# Shaping a nanobody against a Pantoea MmcQ/YjbR protein

Our target is an MmcQ/YjbR family DNA-binding protein from Pantoea, or possibly one domain of it.

Here is the target sequence: MTKTVTAILPGDVVQVINVDDKDDQANFRGDNGAVLSLPIVPYDVDGQQHHISIYSDDIPDERIKEAIRTGR

And here is our starting nanobody, numbered sequentially along the chain: QVQLQESGGGLVQAGGSLRLSCAASGNISSINWMGWYRQAPGKEREFVAAINRGGNPSYADSVKGRFTISRDNAKNTVYLQMNSLKPEDTAVYYCASIFSGYWGQGTQVTVSS

This is the structural model for those sequences.
Amino acid sequence: MTKTVTAILPGDVVQVINVDDKDDQANFRGDNGAVLSLPIVPYDVDGQQHHISIYSDDIPDERIKEAIRTGR
Amino acid sequence: QVQLQESGGGLVQAGGSLRLSCAASGNISSINWMGWYRQAPGKEREFVAAINRGGNPSYADSVKGRFTISRDNAKNTVYLQMNSLKPEDTAVYYCASIFSGYWGQGTQVTVSS
């Protein structure tokens, strides 16, 4: 089984990926080829569970919701 | 630097309750998301619950409806209220600053049948 993760990456770049349901980390490739590994956390929006990975702890809830809703 | 200290673990019968606390100290004004992970012997660590500074909680499916995460910003402390405990909840519970990478040393929770 897989789950969809909405990620906010350095440069405010949004990616939507699918990972194994059991994964608690998601991996992302940067422009320099380095791999960024980020925690996956469930995130409820209007009673629906989503999954997020964010590169910075200080990303506001409204930005996270926008990324989920738009994929951008 | 941030230090995280868990407390409240112990031995409890199935169906019982425990409340875990995680006190944060140091440069904590930058910490937004905090939460709990757990690890049972021989198993991989798993996510349990998280809460951000605004009080928005999230839970693993296995604990929804039984566990409640809350936060007291004045005390810089996050709580995990664990109700209806089951033997499969037996684990070391770790507090974490999820997206900042700080971890506590863990507190043991043992649920006897």

The structures, and the effect of every sequence change, are inferred by computation rather than measured.

## CDR3 and the target surface

We begin with S100L, in the binder's CDR3, and predicted affinity following this substitution turns out higher. Serine makes a hydrogen bond to D57, in a target loop, whereas leucine gives up that bond and rests against the same residue. Perhaps covering more surface is worth more here than a bond that water could also supply. We keep S100L, and this design becomes the reference, our best so far and the basis for the next trial.

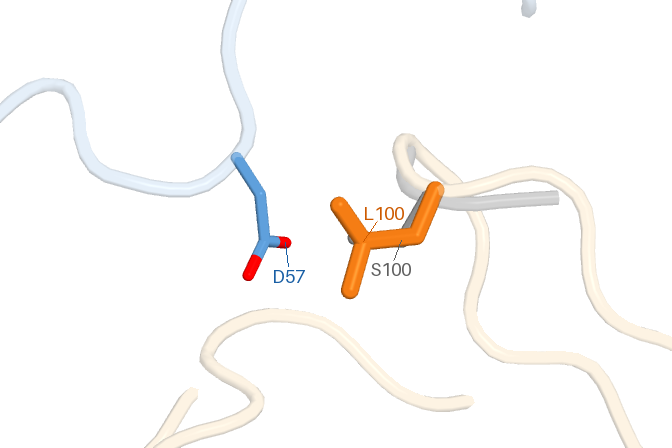
S100L beside target D57, with the old side chain in gray, the new one in orange and target residues in blue. Only one of the repeated predictions is pictured each time, with dashes for its possible hydrogen bonds; the text counts only contacts that most of the models share.

Trial 2 is I98L, also in CDR3, and binding-wise the variant is predicted to be severely impaired. Isoleucine lies against P39 and V41 on a target strand, but leucine holds only V41. A hydrogen bond from binder K64 to target Q49 disappears too. Since these side chains are the same size, the likely issue is where they branch.

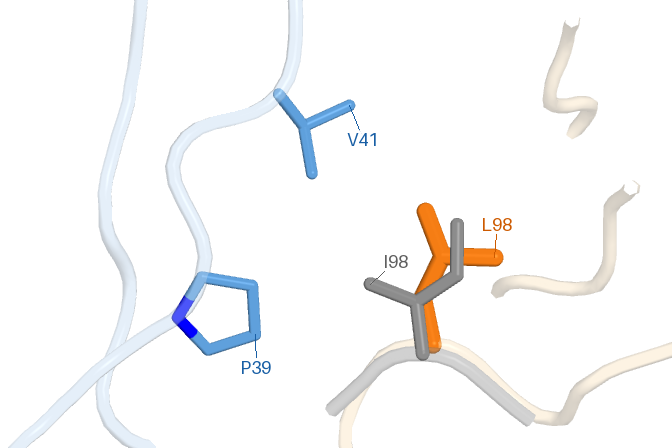
I98L with target residues P39 and V41.

## CDR1 at position 33

In trial 3 we modify the binder through W33D, and its predicted affinity falls sharply. The reference's tryptophan leans on target Y43, while its backbone hydrogen-bonds to target D57. With aspartate, the binder cannot be placed reliably, so we have no new contacts to read. Losing a broad ring for a small charged group is a plausible cause.

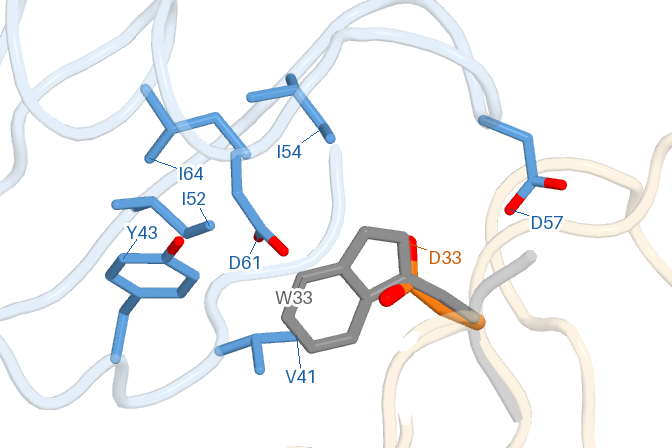
W33D laid onto the reference's pose, near target V41, Y43 and D57.

Trial 4 gives us W33V, which, modelled with the target, seems a far weaker binder. Valine is hydrophobic, but much shorter than the tryptophan that reaches target Y43. The binding arrangement is again uncertain, so we can only infer that being nonpolar is not enough.

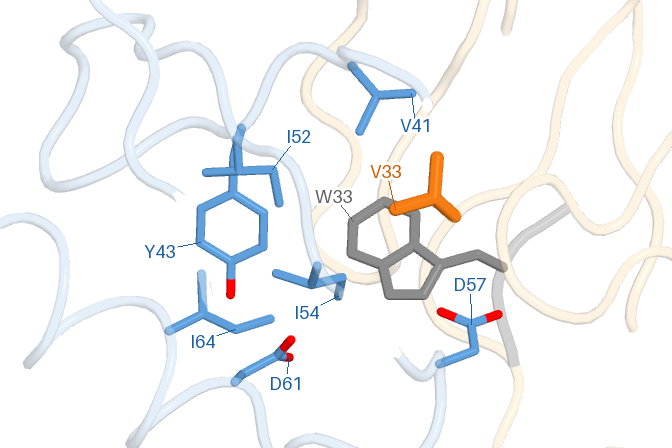
W33V with target residues including V41, Y43 and I52.

For trial 5 we take W33Y, and computed affinity turns out lower. Tyrosine preserves the contact with target Y43 and the backbone bond to D57. It even adds packing against target I54 and a hydrogen bond to D61, so the contacts alone don't explain the loss. One possibility is that its hydroxyl pays more for leaving water than it recovers.

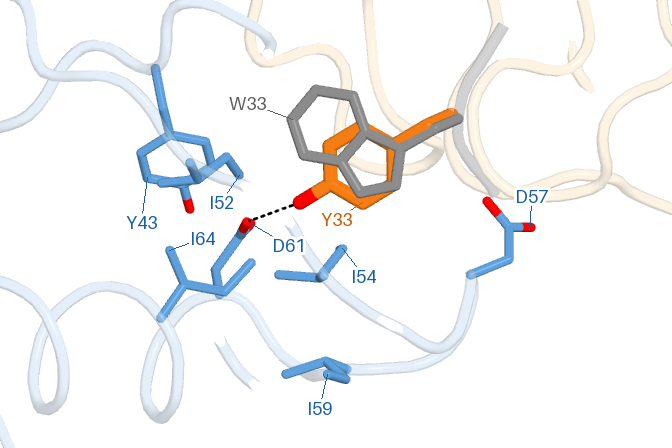
W33Y among target Y43, I54, D57 and D61.

Trial 6 is W33S, and in binding terms the prediction is a greatly impaired variant. No dependable arrangement emerges for the complex. Serine is small and polar, and presumably leaves empty the space that tryptophan fills beside target Y43.

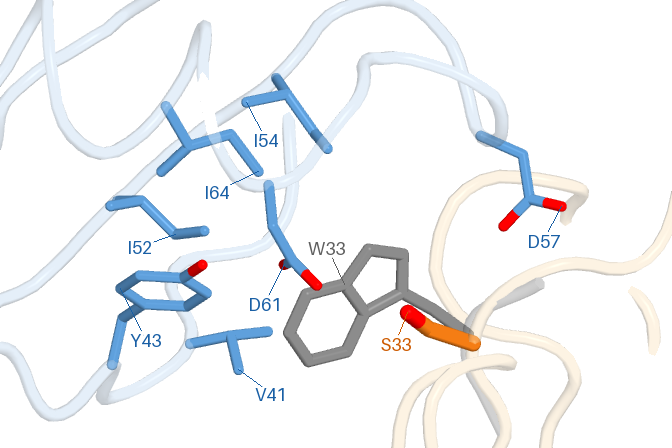
W33S superimposed on the reference's pose, with target Y43, I52 and I54.

With W33R, in trial 7, expected affinity falls steeply. Arginine offers length and a positive charge near the target's acidic D57, yet the binder finds no trustworthy placement. A flexible, charged chain appears to be a poor substitute for a ring against target Y43. The reference keeps W33.

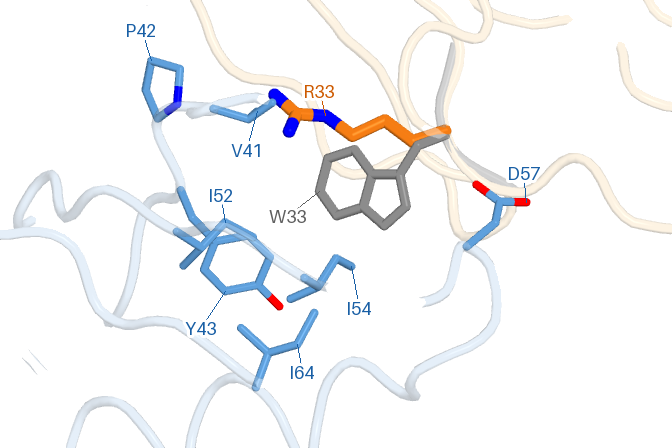
W33R laid onto the reference's pose, beside target V41, Y43 and D57.

## CDR2 and the target strands

Let's move to CDR2 for trial 8, where the modelled P57W variant looks like a much weaker binder. Proline only grazes target D44, and with tryptophan the pose is too uncertain to interpret. So light a contact hardly explains the loss; the bulky ring may simply be hard to accommodate.

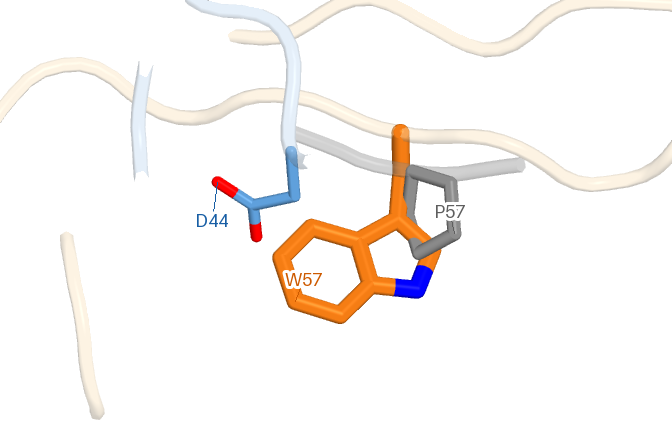
P57W near target D44.

Trial 9 is next door, at S58G, and predicted affinity comes out higher. Serine sits against target P42 and hydrogen-bonds to its backbone, while glycine merely brushes P42 and Q49. But look at the rest of the binder. Its W33 and A50 now press on target V41, and its F47 leaves V41 and gains a backbone hydrogen bond to target D24. The bond from binder K64 to target Q49 is lost. Removing a side chain may let the whole face settle more snugly. S58G joins S100L in the reference.

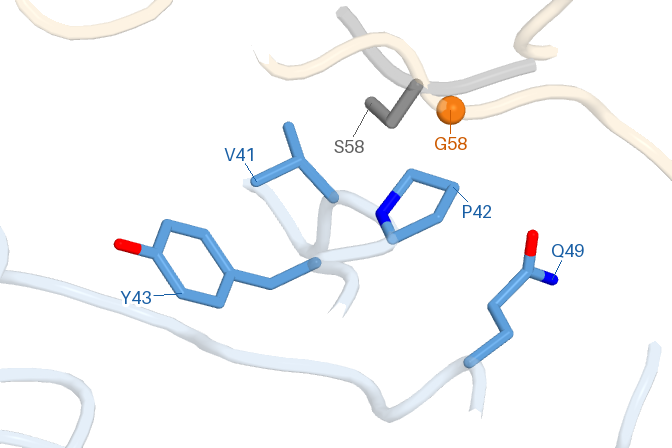
S58G with target V41, P42, Y43 and Q49.

Trial 10 is Y59S, and binding-wise this variant is predicted to be essentially unchanged. Tyrosine only skims target P42 and Q49, and serine does the same. That suggests this particular ring contributes little to the interface.

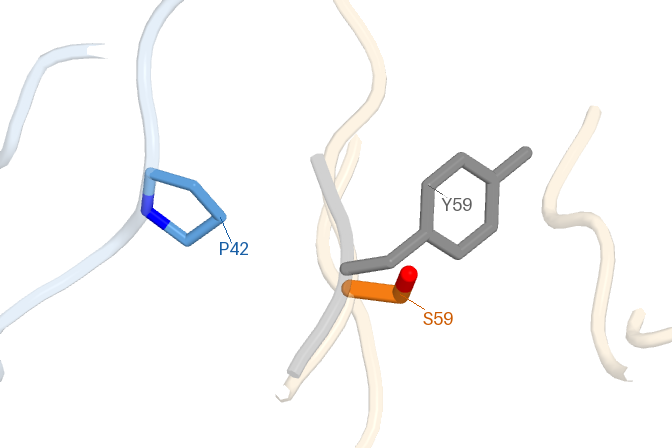
Y59S beside target P42.

In trial 11 we alter that position through Y59H, and computed affinity holds about steady. Histidine retains the faint contact with target P42 and drops the one with Q49. This looks like a tolerant position on the rim, and Y59 stays in the reference.

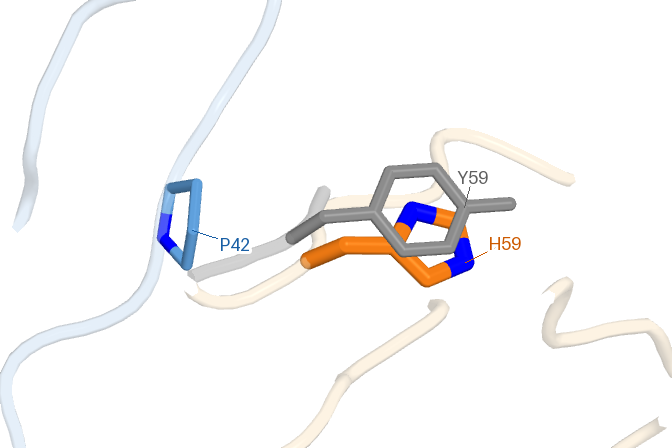
Y59H beside target P42.

## CDR1 and the surface around target D57

Trial 12 returns to CDR1 with N32V, seemingly a weaker binder when modelled in complex. Asparagine packs against target D57 and hydrogen-bonds to it through its own backbone, while also bonding to D57's backbone. Valine loses that last interaction and keeps the others. It gains contact with target D58, and binder K64 regains its bond to target Q49, evidently without compensating. A branched, nonpolar side chain may sit poorly against this acidic loop.

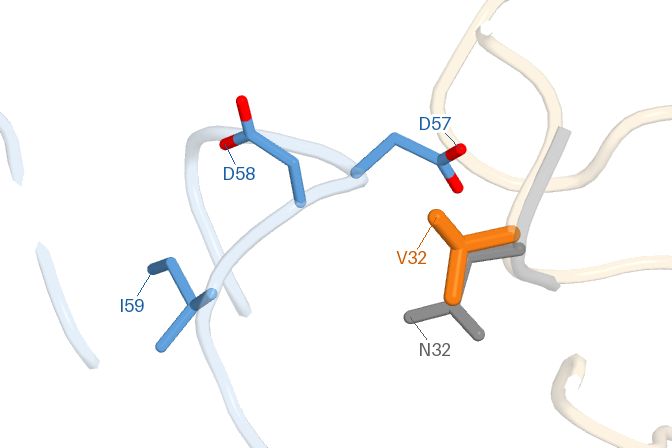
N32V with target D57, D58 and I59.

Following W33F, our trial 13, predicted affinity turns out about the same. In the reference, tryptophan now contacts target V41, Y43 and I52. Phenylalanine keeps all of these and the backbone bond to D57, and also reaches target I54 and I64. An aromatic ring with no hydroxyl seems to suit this hydrophobic patch, though the added contacts bring no clear gain. We stay with W33.

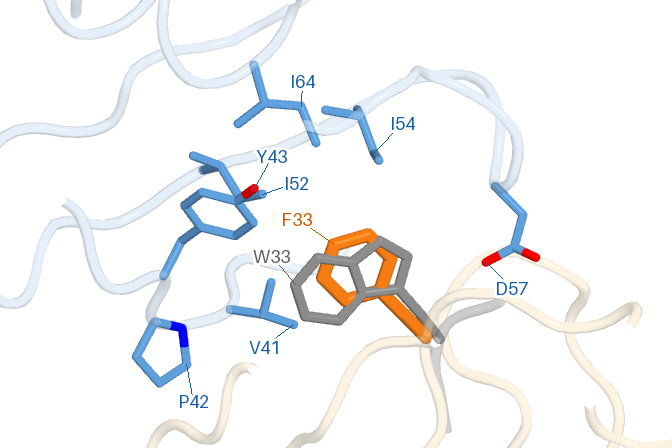
W33F among target V41, Y43, I52, I54 and I64.

Trial 14 is N32S, and its modelled binding is more or less unchanged. Like valine, serine keeps the packing and its own backbone bond to target D57, but loses the bond to D57's backbone. So that bond looks dispensable, and valine's difficulty more likely lies in its shape or lack of polarity. N32 remains.

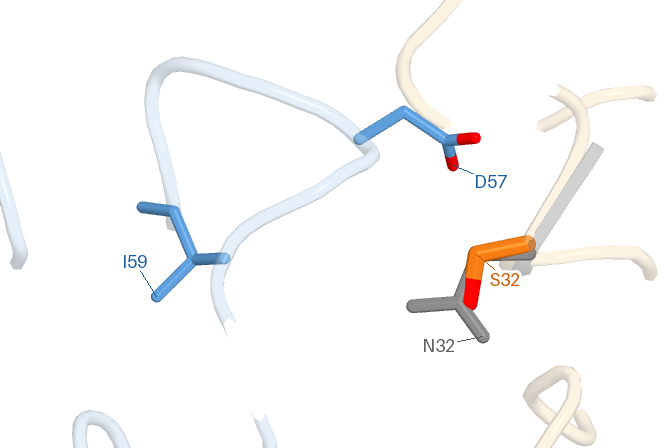
N32S with target D57 and I59.

## The CDR2 rim

In trial 15 the binder is modified through P57K, and its predicted affinity rises. Proline has no consistent target contact in the current reference, and lysine only just reaches target D44. That is thin evidence for a mechanism, but a flexible, positive side chain could be drawn toward the acidic target while staying in water. We carry P57K forward with S58G and S100L.

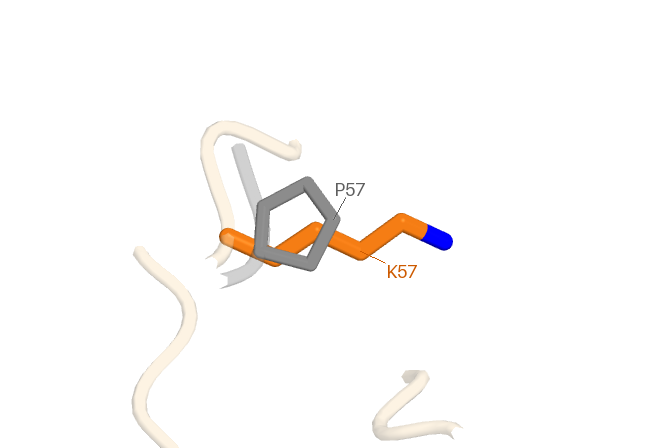
P57K, with no target residue close enough to be drawn.

## Around target V41 and P42

Trial 16 is W33L, in CDR1, and the modelled variant appears to bind far more weakly. Leucine keeps the contact with target V41 and the backbone bond to D57, but lets go of Y43 and I52. Binder A50 also comes away from V41. Apparently even a sizeable aliphatic chain cannot span this patch as a flat ring does.

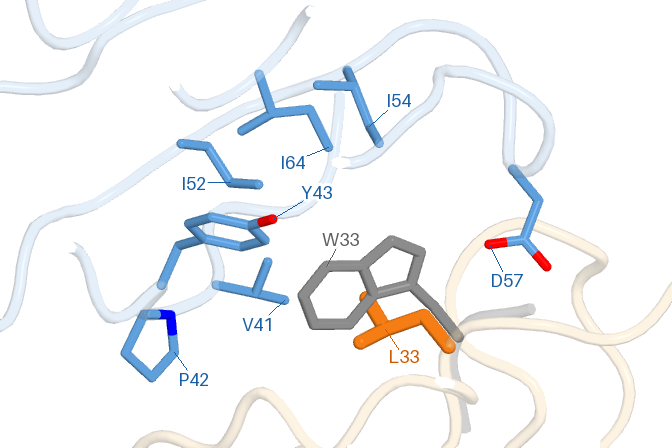
W33L with target V41, Y43, I52 and D57.

After I98V in CDR3, trial 17, expected affinity proves roughly unchanged. Valine holds both target P39 and V41, just as isoleucine does, although binder F47 loses its backbone bond to target D24. Valine and isoleucine both branch at the beta carbon, and leucine does not, which supports our earlier reading about shape. The reference retains I98.

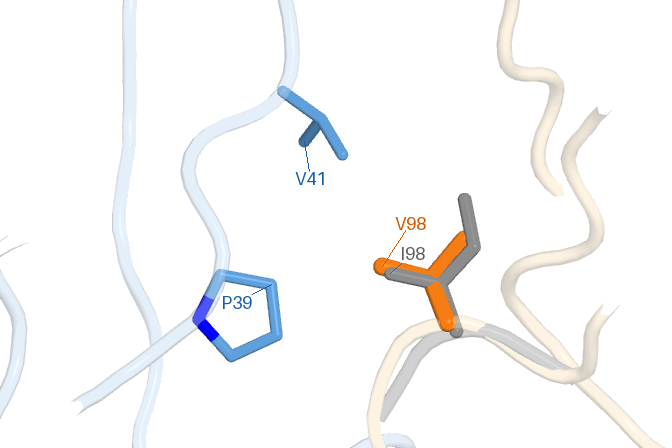
I98V against target P39 and V41.

Trial 18 is G58S, restoring the original CDR2 serine, and predicted binding is impaired. In place of glycine's light touch on target P42 and Q49, serine recovers its packing on P42 and its bond to that residue's backbone. Meanwhile binder F47 loses its bond to target D24, binder A50 leaves target V41, and binder N56 stops packing against target D44. Again, a local bond seems to cost the wider fit, so glycine stays.

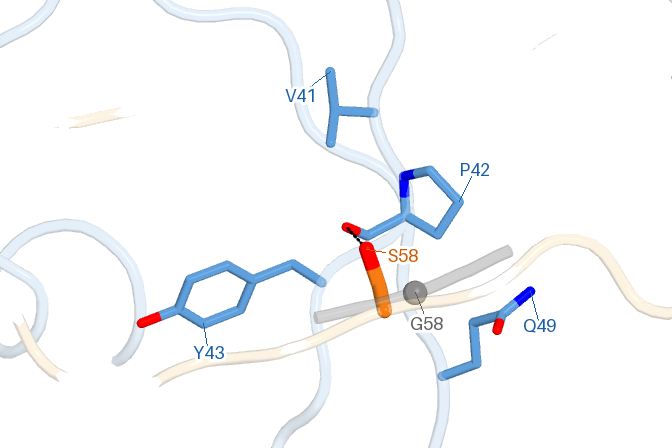
G58S with target V41, P42, Y43 and Q49.

## The whole interface

Our best design, then, combines P57K, S58G and S100L. It is predicted to bind far better than the starting nanobody, and its interface is modelled with confidence.

Here is its sequence: QVQLQESGGGLVQAGGSLRLSCAASGNISSINWMGWYRQAPGKEREFVAAINRGGNKGYADSVKGRFTISRDNAKNTVYLQMNSLKPEDTAVYYCASIFLGYWGQGTQVTVSS

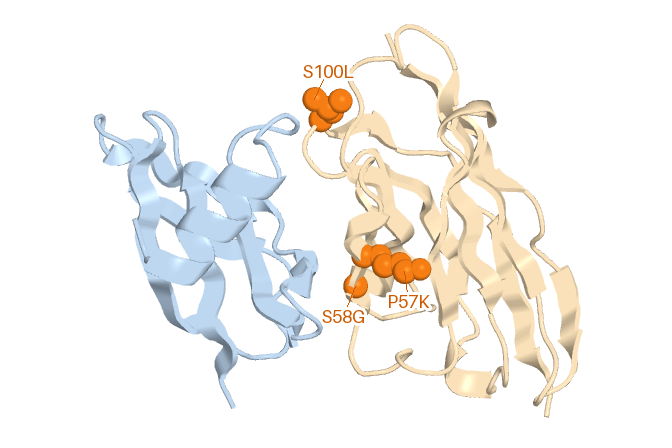
The final complex, with the target in pale blue, the binder in pale orange and the substitutions P57K, S58G and S100L marked by orange spheres.

So what does this target want? The predictions favor a hydrophobic center laid across its strands. Binder position 33 needs tryptophan or phenylalanine against target V41, Y43 and I52, and position 98 does best with isoleucine or valine against target P39 and V41. Binder F47, A50 and F99 add packing, while binder N52 and N56 hydrogen-bond to target D61 and the backbone of D44, respectively, though no trial tests those positions.

Around that center, the predictions favor asparagine or serine at binder position 32 and leucine over serine at 100, both facing target D57. In CDR2 they prefer lysine at 57 and glycine at 58, while 59 accepts tyrosine, serine or histidine.

They argue against small, charged or aliphatic residues at 33, leucine at 98 and tryptophan at 57, and less strongly against tyrosine at 33, valine at 32 and serine at 58. On this surface, they tend to reward a close overall fit more than an extra hydrogen bond.